The target is a type 1 fimbrial protein from Proteus.

Target sequence: MPILTKKLLPMAFLISAITASATVSADEQTGQISFSGLIYSSTCTIDINGSGSDGNVNMGRYATSEFDRTGSEVGGANGNGKLDISLINCPPQGTVKLKLEGKTDSSSDQILALDDPNGSNTAKNVGIHIYDRDDLSTPFDLNITREYKIKDTGDLKSKTLYFVAKYVSTSNNVEAGRADATLNYTLTYQ

Starting nanobody, numbered sequentially along its chain: QVQLVESGGGLVQAGGSLRLSCAASGSTFRIFAMGWYRQAPGKERELVAAIYSVGDVTYYADSVKGRFTISRDNAKNTVYLQMNSLKPEDTAVYYCAAKLSPDSDIYWGQGTQVTVSS

Predicted starting complex, target first:
């Protein structure tokens, strides 16, 4: 089947007259991943960080001074950046196809961009790397399907794919602000 | 550091019922998964039933579906296995098992004997 032709609608705008005050603490940085769209072909149940099919990743809080050059990473320790995807009641053998989808930073397809990148309160020159915890040398490729072979379903028919997220600078000058991001997943078991 | 304390095993006639209990001690945190394995003499240990903290998800082996019911008391970190319509084939040592978190090792109980006489 041919791929659908892209149509750009650059002038879609919704102007909401919002009078509510938004107060953002400048000394807090939290990371979140929102997941939507769970598709499975068997009796599998997917769990993200013990919270069901939608999960949250607490990234932690870091000073701008902890990024000393382009490509500096912070976080991914002491429970911060933890992303555990558990497969529950899946058939005993199979292949998991996992795709982590999100907006990428212009500098790299492996860097998840922050939400609201042009917002006045959004951190600048920083994104998120995601790693398979068994391979911390190479960031996980966003928007590309990866396969995991499962030889058994694990203890209590629960098998976990382990990931960790870290903040990464995209320039020498990270600017403070909110550092939230959104990641969607598609997981297929065959 | 966490101990699983099993109770409720014993001898019962075919068609009878038993209720197994397993309490996790040494932790006050919610447990991700609890369940029961069984091992009959000369056979491999098999998972019989499991219950997960995610929603109302449960698992039952085909050989026990409709006869066994697993339930959980999260406040007590205790799992129950109600075994009805017992058959001689259900004779085994029943082991409680738990995972404290999605990424944890499995913890095992000491086992309790269930014997179903015909």
């Amino acid at each position: 089947m041919p791929i659908l032709t892209k149509k750009l609608l650059p002038m879609a705008f919704l102007i909401s007259a919002i009078t509510a005050s938004a107060t953002v603490s400048a000394d807090e940085q939290t990371g979140q991943i929102s997941f939507s769209g769970l598709i499975y072909s068997s009796t599998c149940t997917i769990d993200i960080n013990g919270s069901g099919s939608d999960g949250n990743v607490n990234m932690g809080r870091y000073a701008t001074s902890e990024f000393d050059r382009t490509g500096s990473e912070v976080g991914g320790a002491n429970g911060n950046g933890k992303l555990d995807i558990s497969l529950i009641n899946c058939p005993p053998q199979g292949t998991v196809k996992l795709k982590l989808e999100g907006k990428t930073d212009s500098s790299s397809d492996q860097i998840l961009a922050l939400d609201d990148p042009n917002g006045s309160n959004t951190a600048k020159n920083v994104g998120i790397h995601i790693y398979d915890r068994d391979d911390l040398s190479t960031p996980f490729d966003l928007n590309i399907t990866r396969e995991y072979k499962i030889k058994d379903t694990g203890d209590l028919k629960s098998k976990t794919l382990y990931f960790v997220a870290k903040y990464v600078s995209t320039s020498n000058n990270v600017e403070a602000g909110r550092a939230d991001a959104t990641l969607n997943y598609t997981l297929t078991y065959q | 550091q966490v101990q699983l304390v099993e109770s409720g095993g014993g001898l019962v006639q075919a068609g009878g019922s038993l209720r197994l209990s397993c309490a996790a001690s040494g932790s006050t945190f919610r447990i991700f998964a609890m369940g029961w394995y069984r091992q009959a003499p000369g056979k491999e240990r098999e998972l019989v039933a499991a219950i997960y903290s995610v929603g109302d998800v449960t698992y039952y082996a085909d050989s026990v579906k409709g006869r066994f019911t697993i339930s959980r008391d999260n406040a007590k970190n205790t799992v129950y296995l109600q075994m009805n319509s017992l058959k001689p084939e259900d004779t085994a040592v029943y082991y409680c098992a738990a995972k404290l978190s999605p990424d944890s090792d499995i913890y095992w109980g000491q086992g309790t004997q269930v014997t179903v006489s015909s």

All structures and outcomes here are computed predictions, not experimental measurements.

## Round 1

The binder changes G to F at position 55 and Y to F at position 59, both in CDR2. G55 has no lasting contact, while Y59 rests against target N89 and K157. Can these mutations be regarded as beneficial for engaging the target?

Yes, they are predicted to be beneficial, and both enter the running best, on which further mutations are made. F55 lies against target T45, G52 and S53, and F59 keeps the tyrosine's partners. The added ring plausibly buries more surface, though neither mutation is tested alone.

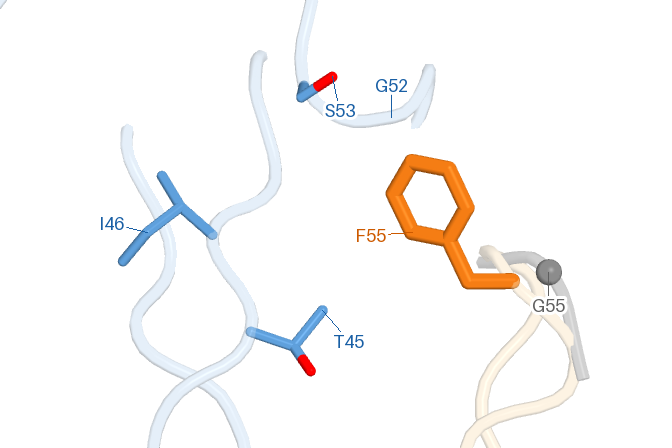
G to F at position 55 near target T45, I46, G52 and S53, with the old residue gray, the new one orange and target residues blue. Only one of the repeated predictions is pictured each time, with dashes for its possible hydrogen bonds; the discussion ignores those that don't recur across predictions.

## Round 2

Binder Y52, in CDR2, touches target I88 and L156 and hydrogen-bonds to N89 and the L156 backbone. Binder F59 meets target N89 and K157. Do Y to E at position 52 and F to E at position 59 help or hurt?

They hurt badly in the prediction and are dropped. The binder docks differently, with E52 against target I3 and R133, and E59 touching target P2, hydrogen-bonding to the I3 backbone and forming a salt bridge with K6. Carboxylates probably suit the original, partly nonpolar patch poorly.

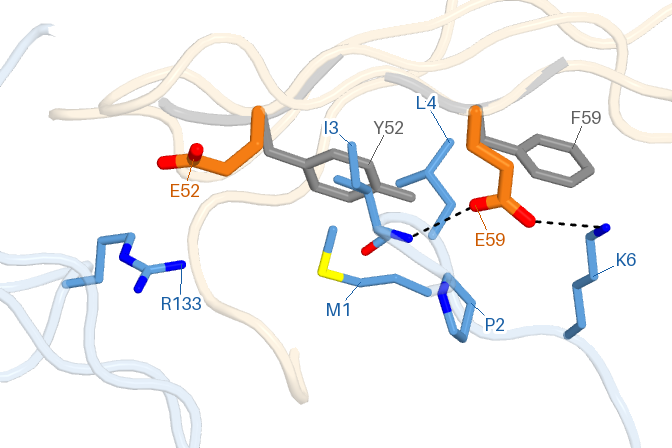
Glutamates at positions 52 and 59 near target P2, I3, K6 and R133, with the old binder overlaid on the new pose.

## Round 3

In CDR3, binder K99 lies along target D155 and L156 and hydrogen-bonds to S158. Binder D103 forms a salt bridge with target K82 and touches Y162, close to the like charge of D84. Is binding better after K to Q at position 99 and D to F at position 103, or not?

Not better: it is predicted to be far worse, so the running best stays. No reliable binding arrangement emerges, leaving no new contacts to read. Losing either charged side chain could contribute.

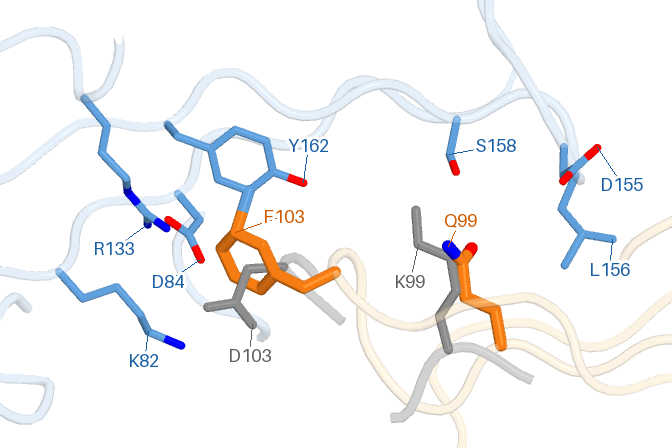
K to Q at position 99 and D to F at position 103, with target K82, D84, L156, S158 and Y162.

## Round 4

Binder A50 only grazes target L156, while binder Y52 spans target I88, N89 and L156. Does binding go up, down or stay flat with A to V at position 50 and Y to V at position 52?

Down, steeply, in the model, and neither is kept. V50 reaches target L156 and K157, but V52 retains only I88. Binder F32, L47 and T58 also lose contacts. A short, branched valine probably cannot cover what the ring does.

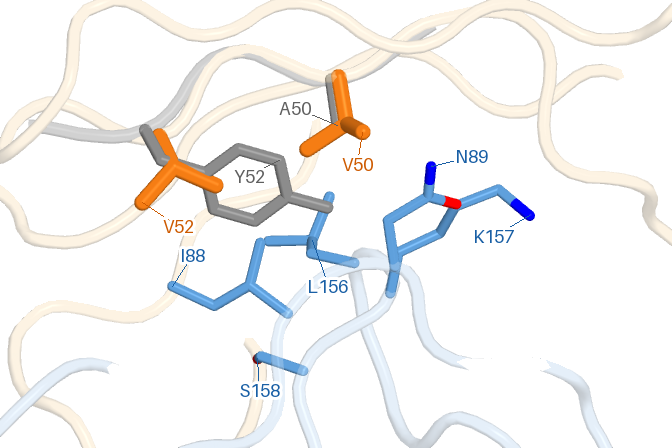
Valines at positions 50 and 52, with target I88, N89, L156 and K157.

## Round 5

Binder D103 pairs with target K82, and binder I106, also in CDR3, leans on target D155 and L156. Can D to E at position 103 with I to A at position 106 be regarded as beneficial?

No, the pair is predicted to be detrimental and is set aside. E103 stays near target D84 and Y162 without the salt bridge, and A106 reaches only target D155. Binder P102 loses its hydrogen bond to target T160. Reduced cover over target L156 may matter, but the two effects are not separated.

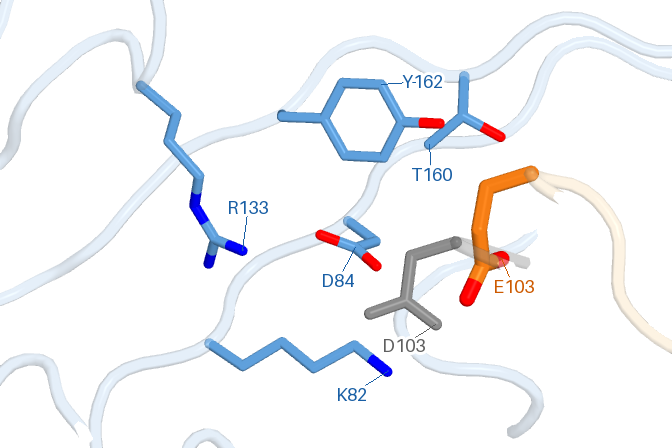
D to E at position 103, with target K82, D84, T160 and Y162.

## Round 6

Binder F59 sits against target N89 and K157, and binder D103 against target K82 and Y162. Do F to Y at position 59 and D to E at position 103 help or hurt?

Neither: predicted binding is about the same, and the running best stands. Both residues keep their partners, including the salt bridge. Either ring and either acid seem acceptable, which hints that the alanine is the costlier mutation in round 5.

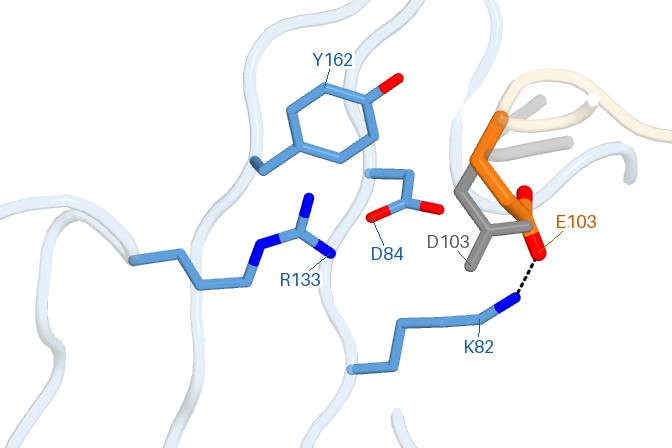
D to E at position 103 beside target K82, D84, R133 and Y162.

## Round 7

Binder Y52 hydrogen-bonds to target N89 and L156, whereas binder S53 has no regular partner. Is binding better after Y to F at position 52 and S to Y at position 53, or not?

Not better; it is modelled as roughly unchanged, and neither is adopted. F52 lacks those hydrogen bonds but nestles against target I88, K157 and S158, while Y53 finds no lasting contact. The ring at position 52 therefore appears to matter more than its hydroxyl.

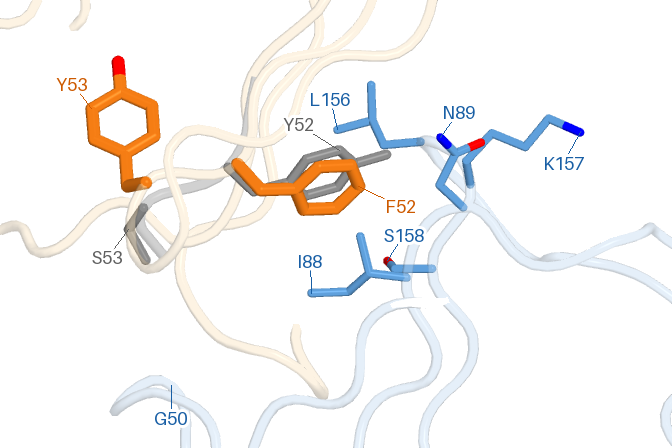
Y to F at position 52 and S to Y at position 53, with target I88, N89, K157 and S158.

## Round 8

Binder G35, in CDR1, just brushes target L156, which binder Y52 also contacts. Up, down or flat: how do G to Q at position 35 and Y to N at position 52 affect binding?

Far down, by prediction, so both are discarded. The model cannot place the binder with confidence. Asparagine removes the ring, and glutamine may crowd a spot where glycine leaves room.

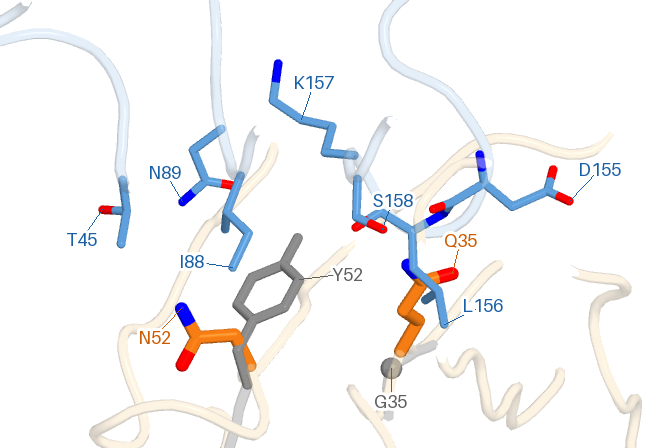
Q35 and N52 of the variant, laid onto the earlier pose near target I88, N89 and L156.

## Round 9

Binder F32, in CDR1, covers target G50 and I88, and the backbone of binder P102, in CDR3, hydrogen-bonds to target T160. Can F to E at position 32 with P to F at position 102 be considered beneficial?

No, they are predicted to be strongly detrimental and are not retained. E32 hydrogen-bonds to target S86 and S158 but sits near the negative D47. F102 meets target N49, K82 and D84, while binder T58 and K99 lose contacts. Charge repulsion and the loss of proline's rigidity may outweigh the gains.

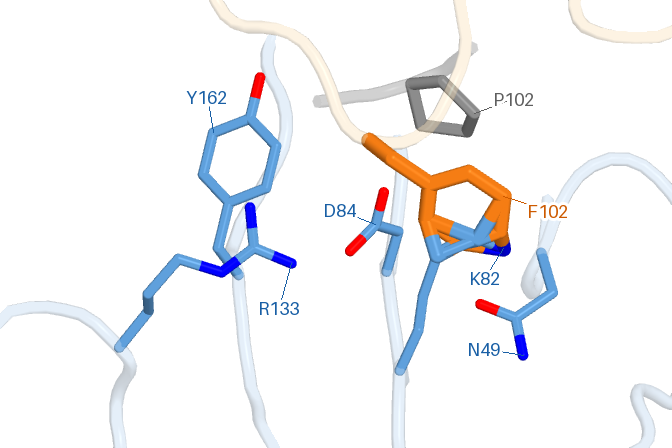
P to F at position 102 near target N49, K82 and D84, with the old binder overlaid on the new pose.

## Round 10

Binder Y52 rests on target I88 and L156, and binder P102 bonds to target T160. Do Y to V at position 52 and P to Y at position 102 help or hurt?

They hurt predicted binding greatly, and the running best holds. No dependable pose results. As in round 4, valine may be too small, and replacing proline could also loosen CDR3.

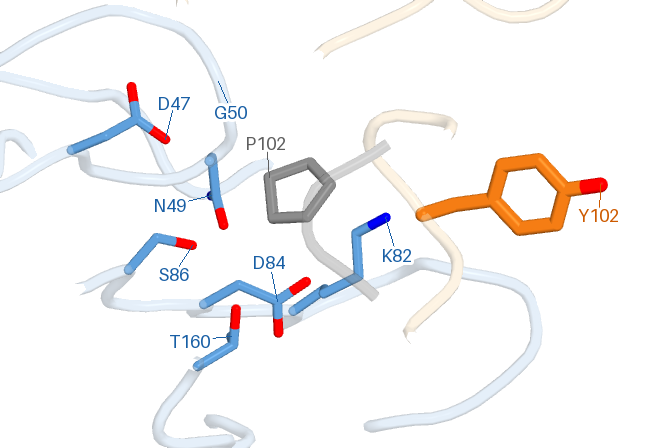
P to Y at position 102, laid onto the earlier pose near target N49, D84, S86 and T160.

## Round 11

Binder V54, in CDR2, touches target D47, and binder A97, in CDR3, touches target L156. Is binding better after V to I at position 54 and A to I at position 97, or not?

Not better: it is computed to be much worse, and both are dropped. Each isoleucine keeps the old partner, yet binder Y37, F55 and K99 lose their packing against target L156, T45 and D155, respectively. Extra bulk in snug places probably pushes neighbors away.

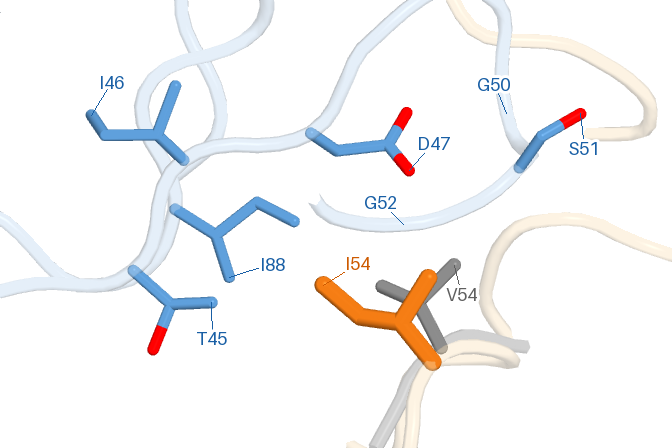
V to I at position 54, with target T45, D47, G52 and I88.

## Round 12

Binder K99 contacts target D155, L156 and S158, and binder P102 bonds to target T160. Do K to T at position 99 and P to D at position 102 send binding up, down or leave it flat?

Sharply down in the prediction, so neither carries forward. The complex is too uncertain for contacts to be assigned. Threonine lacks lysine's reach and charge, and aspartate might be repelled by target D84.

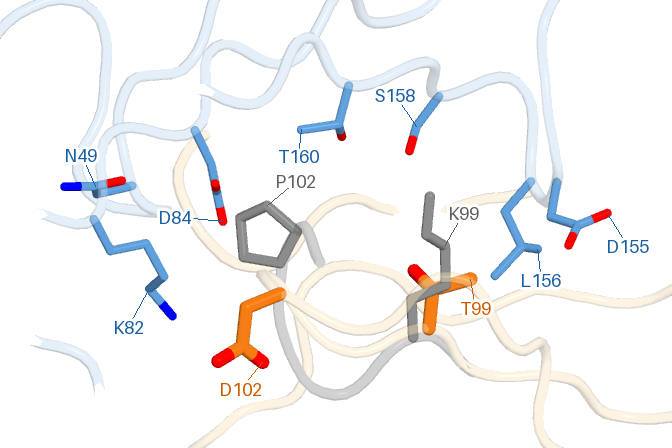
T99 and D102 of the variant, laid onto the earlier pose near target D84, D155, S158 and T160.

## Round 13

Binder Y52 and F59 together cover target I88, N89, L156 and K157. Can Y to D at position 52 with F to L at position 59 be regarded as beneficial?

No, the modelled effect is severely detrimental, and the running best remains. No trustworthy placement is found. A charge in place of the ring at position 52 is a likely burden, though leucine's share is unknown.

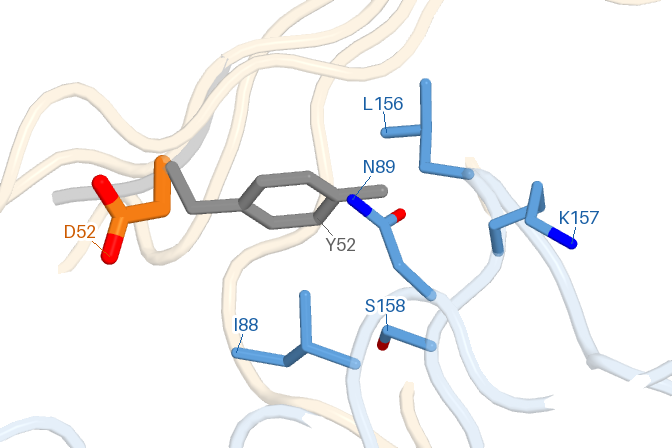
Y to D at position 52, laid onto the earlier pose near target I88, N89 and L156.

## Round 14

In CDR1, binder F32 lies on target G50 and I88, while binder M34 scarcely reaches target L156. Do F to I at position 32 and M to Y at position 34 help or hurt?

They hurt, according to the prediction, and are left behind. I32 only skims target G50, and Y34 still hardly meets target L156. Binder F55, T58 and A97 lose contacts. Being nonpolar may not suffice at position 32 without a ring's reach.

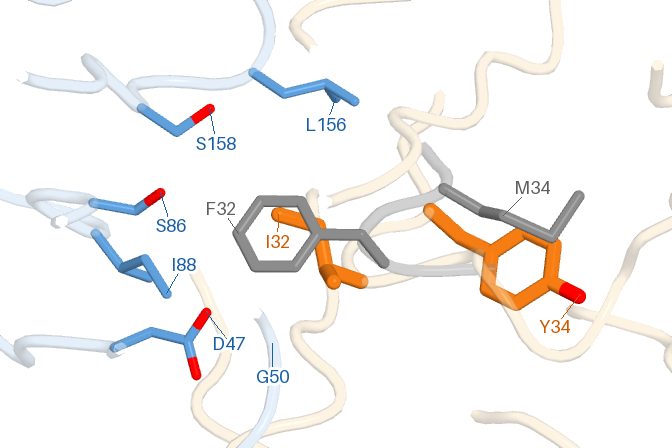
F to I at position 32 and M to Y at position 34, with target G50, I88 and L156.

## Round 15

Binder F32 contacts target G50 and I88, and the backbone of binder T58 hydrogen-bonds to target N89. Is binding better after F to S at position 32 and T to L at position 58, or not?

Not better: it is expected to be far worse, and neither is kept. L58 preserves the backbone bond, but S32 has no stable partner. CDR3 loses its bond to target T160 and its salt bridge with K82. Removing the ring may let the neighboring loop shift.

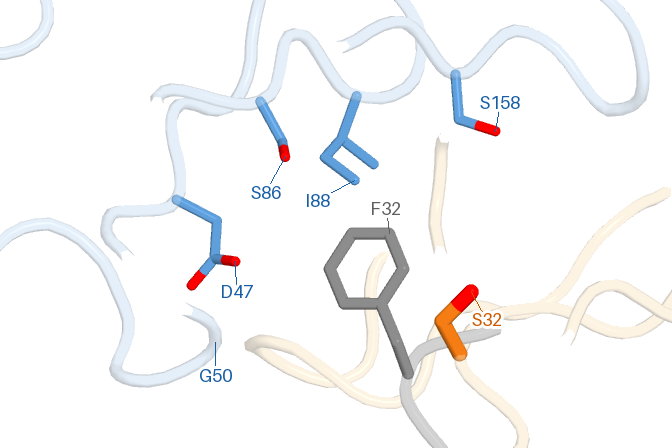
F to S at position 32, with target D47, G50, S86 and I88.

## Round 16

Binder A33 touches target L156, and binder D103 engages target K82 and Y162. Up, down or flat: where does binding go with A to G at position 33 and D to S at position 103?

Down by a wide margin in the model, leaving the running best in place. The binder has no convincing pose. Giving up both a methyl group against target L156 and the charge facing K82 plausibly explains this.

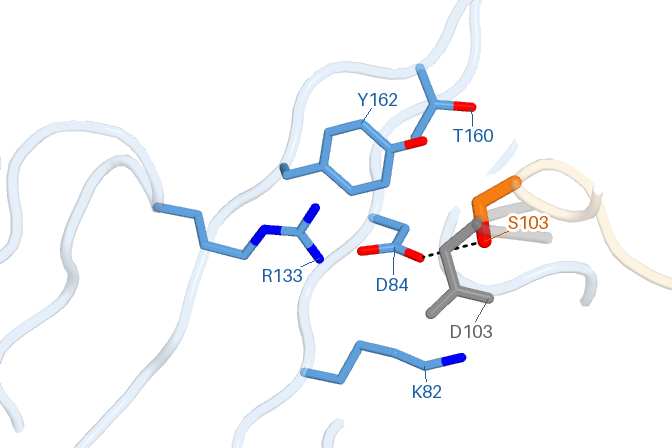
D to S at position 103, with target K82, D84 and Y162.

## Round 17

Binder V54 meets target D47, and binder K99 runs past target D155 and L156 to S158. Can V to I at position 54 with K to Q at position 99 be counted as beneficial?

No, they are predicted to be highly detrimental and are rejected. With no reliable pose, contacts cannot explain the result. Each mutation also appears in an earlier unfavorable pair, so neither can be singled out.

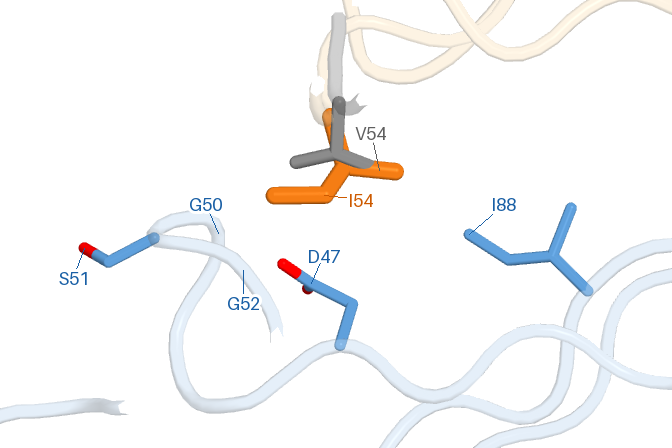
V to I at position 54, with target D47, G50, S51 and G52.

## Round 18

Binder F32 rests on target G50 and I88, and binder A33 on target L156. Do F to W at position 32 and A to I at position 33 help or hurt?

They help predicted binding, and both join the running best. W32 spreads over target D47, G50, S86, I88 and S158 and hydrogen-bonds to D47, while I33 stays on target L156. Binder P102 gains a backbone bond to target Y162, although binder K99 loses its bonds to target S158. Tryptophan offers a broader ring and an NH donor, and isoleucine more nonpolar surface, so either or both may be responsible.

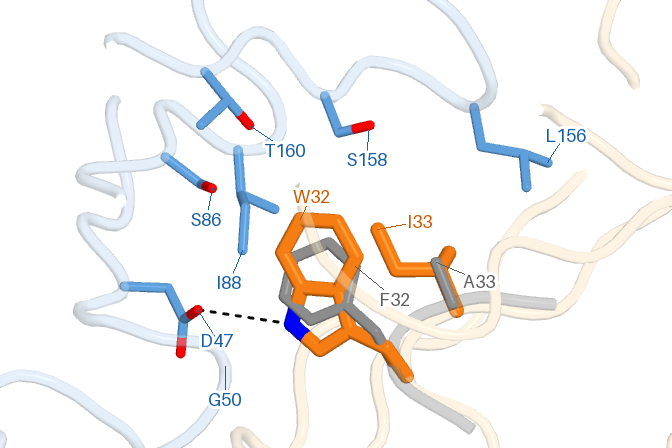
F to W at position 32 and A to I at position 33, with target D47, S86, I88, L156 and S158.

## What the predictions favor

The best design overall carries W32, I33, F55 and F59. It is predicted to bind far better than the start, with a confidently modelled interface.

Final sequence: QVQLVESGGGLVQAGGSLRLSCAASGSTFRIWIMGWYRQAPGKERELVAAIYSVFDVTFYADSVKGRFTISRDNAKNTVYLQMNSLKPEDTAVYYCAAKLSPDSDIYWGQGTQVTVSS

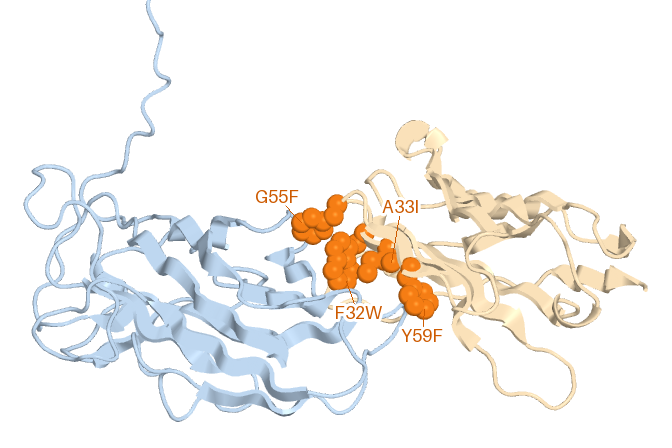
The whole final complex, with the target pale blue, the binder pale orange and side chains that differ from the start as orange spheres.

The predictions favor a binder that surrounds target L156 with nonpolar surface, here from I33, A97, I106 and the framework residues Y37 and L47. They also favor aromatic rings at binder positions 32 and 52 against target I88, at 55 over target T45 and G52, and at 59 beside target N89 and K157. Tyrosine and phenylalanine both seem acceptable at 52 and 59.

In CDR3, they favor keeping P102 and an acid at position 103 facing target K82. Every pair that replaces binder K99 fares poorly, although its hydrogen bonds are absent from the final model.

Since all mutations come in pairs, the cautions are inferences: avoid small or acidic replacements for the rings at binder positions 32 and 52, added bulk at 54 and 97 together, and trimming the side chains that enclose target L156.